Substitutions in a minibinder against OmpA

The target is the cell envelope biogenesis protein OmpA from Streptomycetaceae.

Target sequence: MRCAARPQVGGLVVPWISYEHGGRAAFGSLDPIRRAKAFLHRLCQVCGERLEERICLVVRPMDVREGVAPEPGLHPECLAYSKKQCPMLNGGAATYRRTPVSAKHPAGRPCDDPACPCPKITSDDAHHLRAGRPADDFDAWMIAAAHYRLKTDPANPNHLLGIDLNVPVLRVRPIRKNPRPDAEELLATLRALGL

Starting binder sequence: SDQDDRNNDAIIRAARRALRRGNRRGLRFIAIQAARLGSDDPLYIRFERASKAALRSRSATTREGGRYALRELYMFSQ

In silico complex, binder last:
């Protein structure tokens, strides 16, 4: 219902948080202005409307390690719709993109028009860590709205890291099931936690 | 396999340290991995066993760690 009016690219719903230029959405991109708005106004990343009493977070193993989810929450119904449509969430994509997403134009062509107001868009900070690697597991965590809290960088309080994951969780559901996780990565994470 | 057993041994050693220290981030992380593998997996069984044993510790920190680890394990197993 909430997602029915969202724009589509190749038959896939493009989340509201994605960059849009000239009425076209750039699938796979992240608009930092919309990301900030979604955090500050507690908006769903998919439909752009206010989150309610139950909020879903899409959580990767690295997010658990860092204690923060880098993306805003979702309505439960928007997550259900996105699971059907998003290859990274439904298992249709086996690996992360190798190249950064550019939001200059939908066709990926350079913006040569000097009057074009398109901003210079770069990949998110985590892209270089994931490029070409197997897609992670994704779990849907459901939390109460009272526990939906922003986490900032202690060294730079103006830098929003995302949503604090050190909170009670009401429900967990796997979104994507991967094979047994890499043991060396698990052990490295434990060492980083001092264990 | 033998490699899987050695990896599980290392993970369980880390789990015991986390239980002794009350390291909730570590316990939650291990609980999630164990739950994902399922209750028939040796890692799950060993983590659950270590966590239950922690409930009998003389250390209040370790007992609380065990309760937390079990709660998280069962929550993420649902």
């Amino acid at each position: 219902m909430r997602c029915a009016a969202r724009p589509q690219v190749g038959g896939l719903v493009v989340p509201w948080i994605s960059y849009e230029h000239g009425g076209r959405a750039a699938f796979g991109s992240l608009d930092p202005i919309r990301r900030a708005k979604a955090f500050l106004h507690r908006l769903c990343q998919v439909c752009g409307e206010r989150l309610e009493e139950r909020i879903c977070l899409v959580v990767r193993p690295m997010d658990v390690r860092e204690g923060v989810a880098p993306e805003p929450g979702l309505h439960p119904e928007c997550l259900a719709y996105s699971k059907k449509q998003c290859p990274m969430l439904n298992g249709g994509a086996a690996t992360y993109r190798r190249t950064p997403v550019s939001a200059k134009h939908p066709a990926g062509r350079p913006c040569d028009d000097p009057a074009c107001p398109c901003p210079k868009i770069t990949s998110d900070d985590a892209h270089h860590l994931r490029a070409g690697r197997p897609a992670d597991d994704f779990d849907a965590w459901m939390i109460a709205a009272a526990h939906y809290r922003l986490k900032t960088d202690p060294a730079n309080p103006n830098h929003l890291l995302g949503i604090d994951l050190n909170v009670p969780v009401l429900r967990v559901r796997p979104i994507r099931k991967n094979p047994r996780p890499d043991a060396e990565e698990l052990l490295a994470t434990l060492r980083a936690l001092g264990l | 396999s033998d490699q899987d057993d050695r990896n599980n041994d290392a993970i369980i050693r880390a789990a015991r340290r986390a239980l002794r220290r009350g390291n909730r981030r570590g316990l939650r992380f291990i609980a999630i991995q164990a739950a994902r593998l399922g209750s028939d997996d040796p890692l799950y069984i060993r983590f659950e066993r270590a966590s239950k044993a922690a409930l009998r510790s003389r250390s209040a920190t370790t007992r609380e760690g065990g309760r937390y680890a079990l709660r998280e394990l069962y929550m993420f197993s649902q």

Every structure and binding effect described here is predicted by computation, not measured.

The first mutant is R17F+I30D+F76Y. In the starting binder, Arg17 rests on target Leu195, Ile30 on target Leu190, and Phe76 on target Trp141 and Val172. The combination is predicted to weaken binding, so the starting design remains the incumbent. No reliable bound structure emerges. A carboxylate facing a leucine is a plausible cause, though Asp30 is not tested alone.

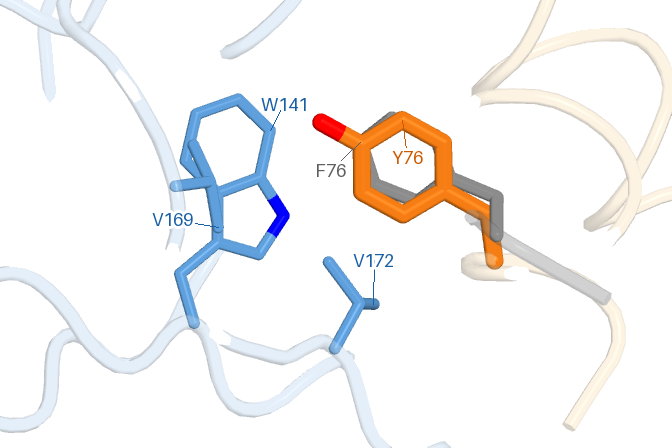
F76Y, with the old side chain in gray, the new one in orange, and target Trp141, Val169 and Val172 in blue. Dashes in these pictures mark polar contacts in a single prediction; only those that persist from model to model count as bonds in the text.

R17A+R25V+L43P replaces binder Arg17, beside target Leu195; Arg25, which hydrogen-bonds to the backbone of target Arg65 and touches Leu193; and Leu43, which grazes target Arg180. Binding is predicted to weaken, and the binder's placement becomes uncertain. Valine cannot make arginine's side-chain hydrogen bond, and proline may disturb the third helix.

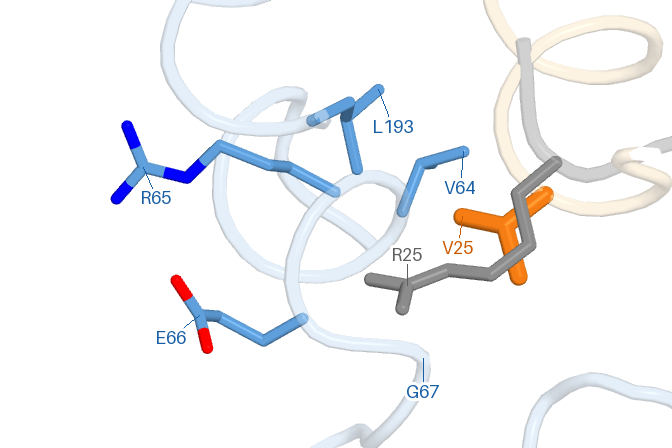
R25V beside target Val64, Arg65 and Leu193.

In A14E+I32V+F76H, the outgoing Ala14 touches target Leu190 and Leu195, Ile32 touches target Val64 and Trp141, and Phe76 touches target Trp141 and Val172. This mutant is predicted to weaken binding and yields no dependable complex. It puts a charge between two leucines and reduces nonpolar surface around Trp141, either of which could be costly.

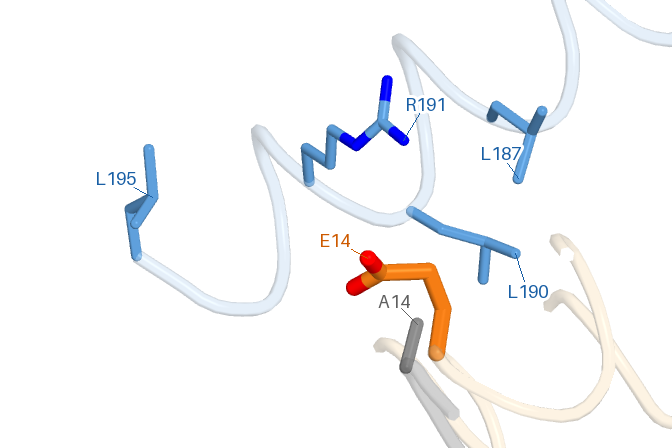
A14E among target Leu187, Leu190 and Leu195.

I11L+A18F+R21F alters the binder's first helix, where Ile11 meets target Leu187 and Leu190, Ala18 meets target Leu195, and Arg21 hydrogen-bonds to the backbone of target Gly194. The set is predicted to weaken binding. With no trustworthy structure the cause is unclear, although a ring may not fit in place of alanine, and Phe21 cannot keep that hydrogen bond.

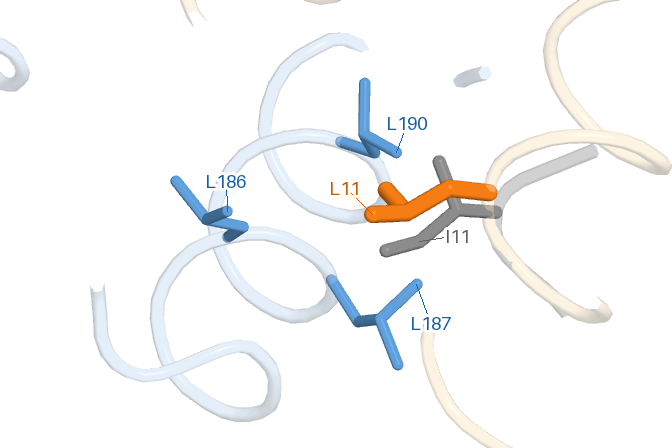
I11L near target Leu186, Leu187 and Leu190.

N7F+A18D+Q33R changes binder residues lying against target Ala183, Leu195 and Leu186, respectively. Together they are predicted to weaken binding, and the complex cannot be modelled with confidence. Two new charges next to leucines may be responsible, especially the short aspartate, which has little reach toward water.

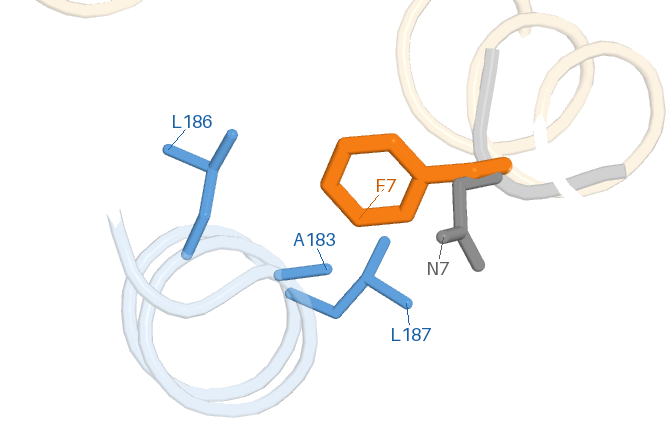
N7F near target Ala183, Leu186 and Leu187.

A10G removes the binder methyl group that touches target Leu187. It is predicted to leave binding about the same, and the incumbent keeps its alanine. Gly10 only brushes the leucine, which suggests that this small contact contributes little.

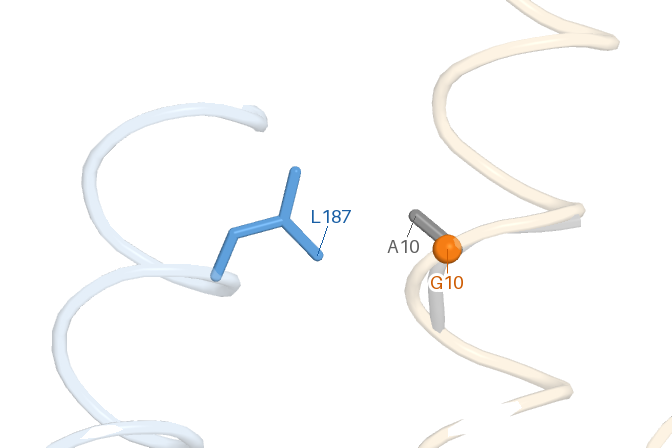
A10G opposite target Leu187.

A14F+F29T+Q78I replaces binder Ala14, against target Leu190 and Leu195; Phe29, against target Leu186, Thr189 and Leu190; and Gln78, which scarcely reaches target Val172 and Arg173. Predicted binding weakens, and no convincing bound arrangement is found. Phenylalanine may overfill position 14, or the small, polar threonine may suit position 29 poorly.

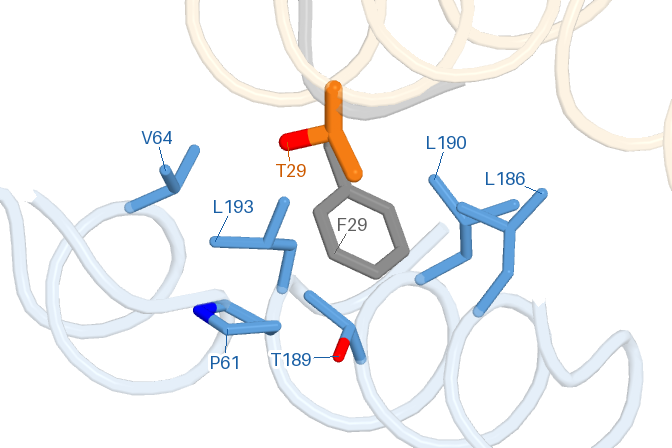
F29T with target Val64, Leu186, Thr189 and Leu190.

F29L alone exchanges the binder ring that lies on target Leu186, Thr189 and Leu190 for an aliphatic side chain. It is predicted to strengthen binding, and this mutant becomes the incumbent. Leu29 contacts target Val64 instead. Elsewhere, binder Ile11 moves from target Leu190 to Leu186, Asn7 reaches target Leu187, and Arg17 hydrogen-bonds to the backbone of target Leu195, while Asn23 loses its bond to target Leu193. A smaller side chain that is still hydrophobic probably lets the helices settle more comfortably.

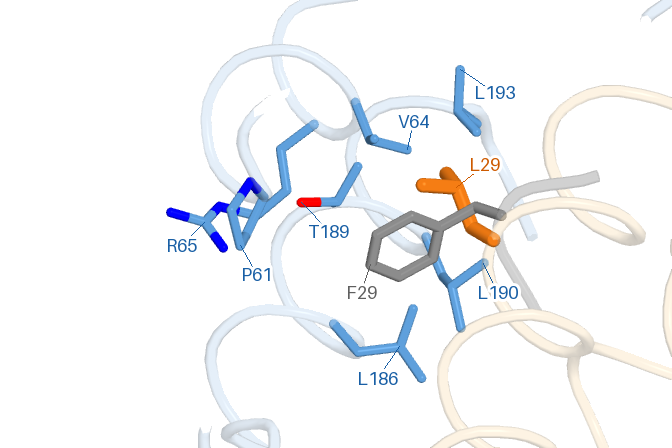
F29L amid target Val64, Leu186, Thr189 and Leu190.

On the Leu29 background comes A14V+N23Q+F76W. Binder Ala14 touches target Leu190 and Leu195, Asn23 in the loop also touches Leu195, and Phe76 lies on target Trp141 and Val172. The mutant is predicted to weaken binding and is set aside. Those contacts all persist, Gln23 bonds to the backbone of target Leu193, and Leu29 reaches target Leu190, although Asn7 leaves target Leu187. The contacts do not readily explain the decline.

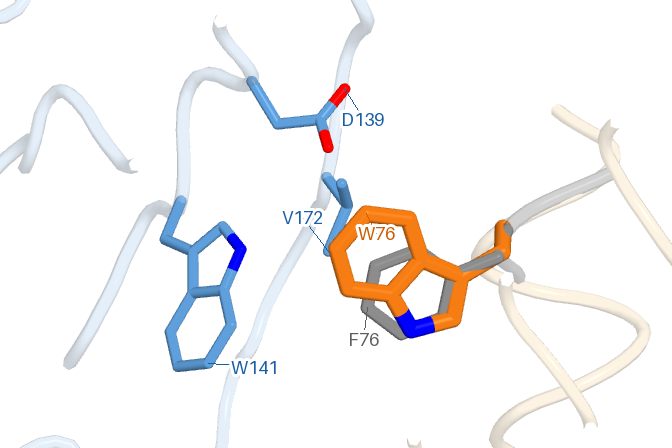
F76W beside target Asp139, Trp141 and Val172.

R25F+R36G+F76H removes binder Arg25, which bonds to the backbone of target Arg65 and touches Leu193; Arg36, which forms a salt bridge with target Asp139; and Phe76, on target Trp141 and Val172. These substitutions are predicted to weaken binding. The binder shifts: Phe25 still touches Leu193, but Gly36 and His76 hardly engage the target, and binder Arg28 loses its bonds to the backbone of target Leu165 and Val167. The lost polar anchors and aromatic packing probably help hold the binder in register.

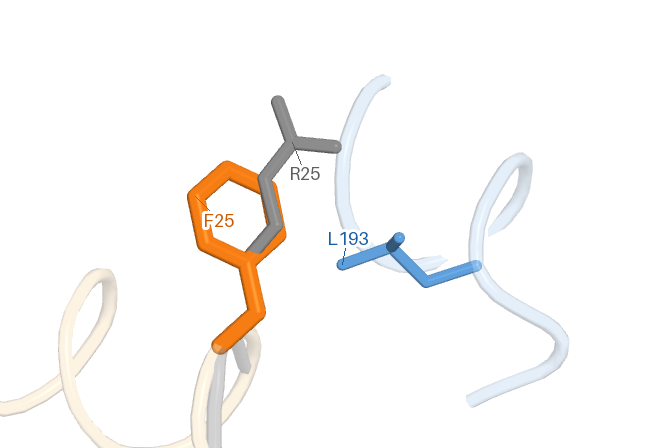
R25F near target Leu193, with the old binder superimposed on the new pose.

In N8D+R17K+I32Y, binder Asn8 has no lasting contact, Arg17 touches target Leu195 and bonds to its backbone, and Ile32 touches target Val64. The mutant is predicted to strengthen binding greatly, and all three substitutions pass into the incumbent. Tyr32 lies against target Val64 and Trp141 and hydrogen-bonds to Asp139 and Trp141. Asp8 forms a salt bridge with target Arg180, Lys17 keeps only the packing on Leu195, and the backbone of binder Gln78 gains a bond to target Arg173. Tyrosine's ring and hydroxyl seem well matched to a patch that is partly nonpolar and partly polar, but its share of the gain is not isolated.

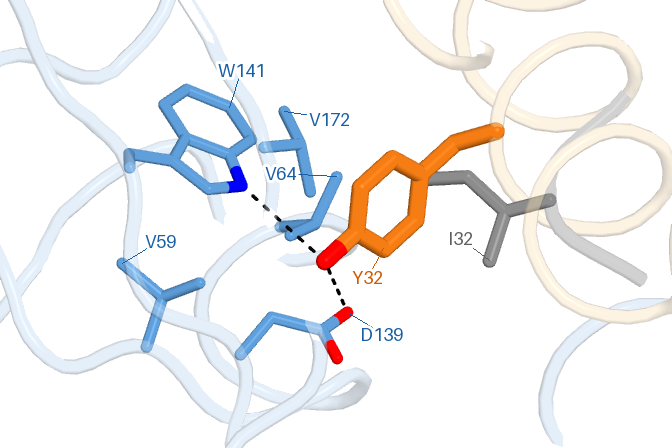
I32Y among target Val64, Asp139, Trp141 and Val172.

N7Q+S59D+M75K changes binder Asn7, on target Ala183 and Leu187; Ser59, a loop residue without a stable target contact; and Met75, on target Pro168 and Val169. Binding is predicted to weaken, so the incumbent stands. Gln7 adds hydrogen bonds to target Asp182 and the Ala183 backbone, while Lys75 keeps only Val169. The new bonds may gain little over bonds to water, and lysine may be a poor replacement for methionine on a nonpolar patch.

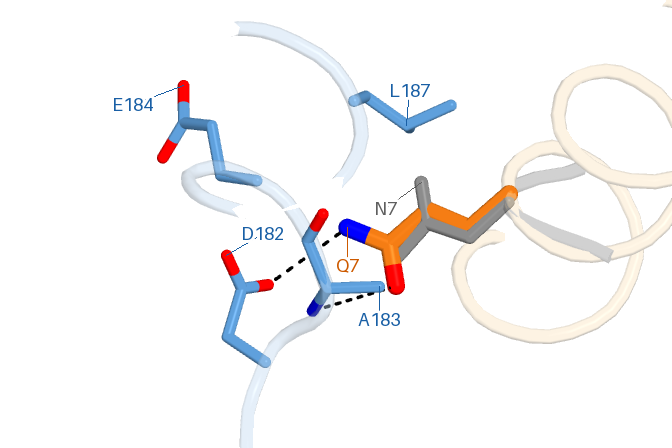
N7Q beside target Asp182, Ala183 and Leu187.

N7L+I11K+D41A replaces binder Asn7, on target Ala183 and Leu187; Ile11, on target Leu186 and Leu187; and Asp41, paired with target Arg180. This combination is predicted to strengthen binding and becomes the incumbent. Leu7 keeps the same partners, Lys11 adds target Ala183, and Ala41 makes no persistent contact. Binder Leu29 gains target Leu186, and Tyr32 gains target Val172. The salt bridges to Arg180 from both Asp8 and Asp41 disappear, so better nonpolar packing, including along the lysine's carbon chain, may outweigh them.

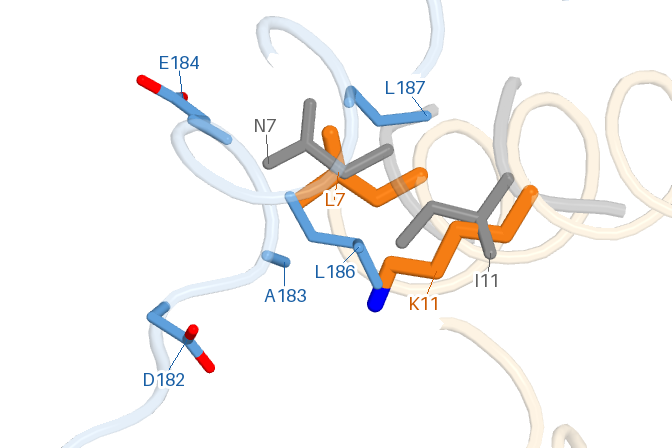
I11K and N7L along target Ala183, Leu186 and Leu187.

L29F restores the original ring where binder Leu29 now touches target Val64 and Leu186. The reversion is predicted to weaken binding sharply, and leucine stays. Phe29 reaches target Arg65, Leu186, Thr189, Leu190 and Leu193, but binder Ala10 and Lys11 both lose target Leu187, and Lys11 also loses Ala183. The ring appears to gain its own contacts at the expense of the binder's first helix.

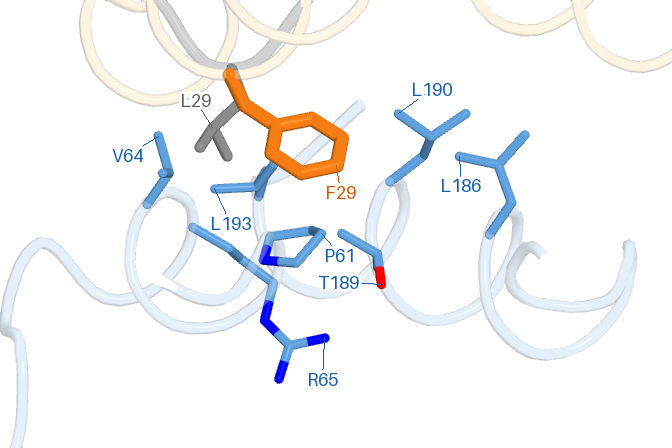
L29F amid target Val64, Arg65, Leu186, Thr189, Leu190 and Leu193.

In L7Y+R25P+Q78N, binder Leu7 rests on target Ala183 and Leu187, Arg25 bonds to the backbone of target Val64 and Arg65 and touches Leu193, and the Gln78 backbone bonds to target Arg173. A large weakening of binding is predicted. Tyr7 adds a hydrogen bond to target Glu184 and Asn78 adds one to the backbone of target Leu170, but Pro25 retains only Leu193. Losing the arginine's hydrogen bonds is a likely cost, though the substitutions cannot be separated.

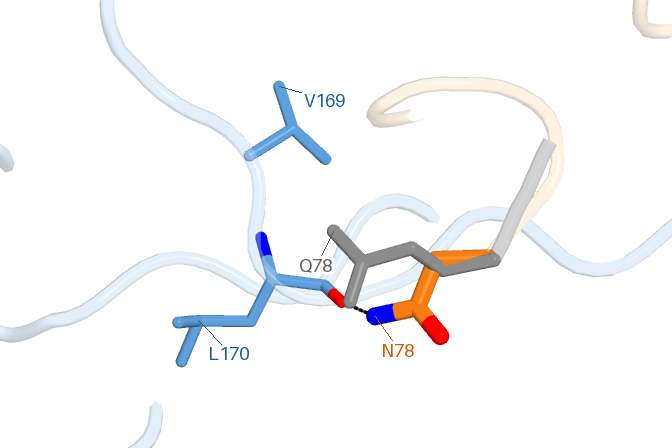
Q78N near target Val169 and Leu170.

R25H+I30P+R36K alters the binder's second helix, where Arg25 holds the target backbone at Val64 and Arg65, Ile30 touches target Leu190, and Arg36 pairs with target Asp139. The mutant is predicted to weaken binding severely and has no well-defined bound position. A proline within this helix probably distorts it, and replacing both arginines may add to the damage.

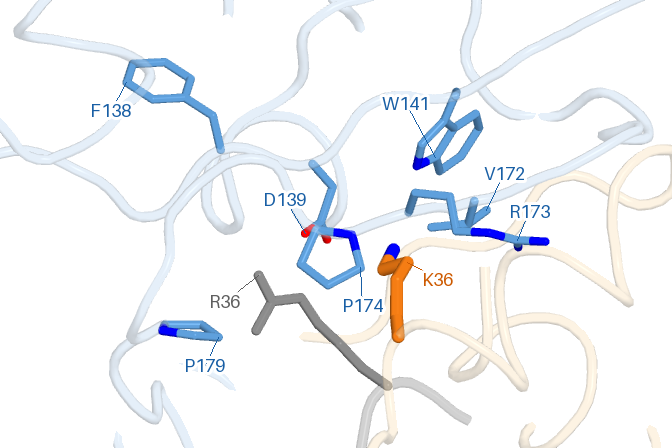
R36K near target Asp139 and Trp141, with the mutant superimposed on the earlier design's pose.

F76W alone enlarges the binder ring that sits on target Trp141 and Val169. It is predicted to weaken binding greatly, leaving no credible model of the complex. Tryptophan kept its contacts in the earlier mutant that still had Ile32, so it may now compete with Tyr32 for room around target Trp141, although the two backgrounds differ elsewhere too.

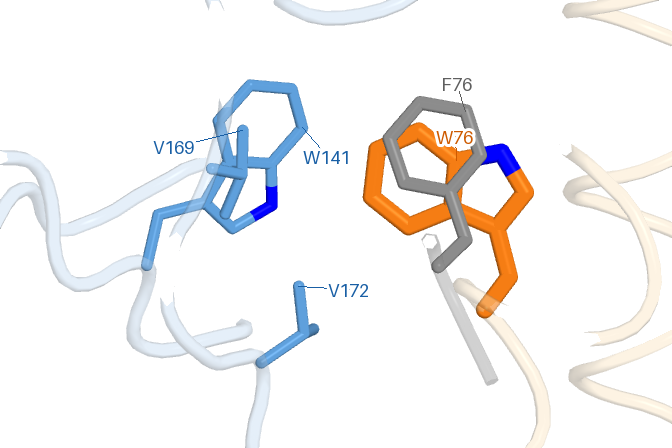
F76W with target Trp141, Val169 and Val172.

The best design overall carries N7L+N8D+I11K+R17K+F29L+I32Y+D41A and is predicted to bind far more strongly than the starting binder, with a confidently modelled interface.

Final binder sequence: SDQDDRLDDAKIRAARKALRRGNRRGLRLIAYQAARLGSDAPLYIRFERASKAALRSRSATTREGGRYALRELYMFSQ

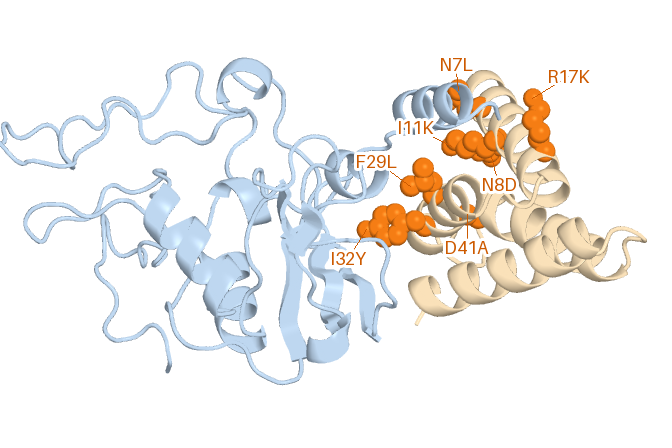
The final complex, with the target in pale blue, the binder in pale orange, and side chains that differ from the start as orange spheres.

The predictions favor a binder that covers the target's leucine-rich stretch, from Leu186 to Leu195, with aliphatic surface: leucine at binder position 7, the lysine chain at 11, alanines at 14 and 18, and isoleucine at 30. The clearest preference is for leucine over phenylalanine at 29, tested alone in both directions. Around target Val64, Asp139 and Trp141, the predictions favor tyrosine at 32 and phenylalanine rather than tryptophan at 76, with binder Met75 on target Pro168 and Val169 nearby.

The favored polar anchors are binder Arg21, Arg25 and Arg28 on the target backbone and Arg36 on target Asp139, whereas salt bridges to target Arg180 appear dispensable. Mutants with charge or bulk at 14 or 18, aspartate at 30, a proline in a helix, or a replacement for Arg25 all have weaker predicted binding, though that evidence comes from grouped substitutions. Overall, the predictions favor side chains that fit without displacing their neighbors over those that merely add contacts.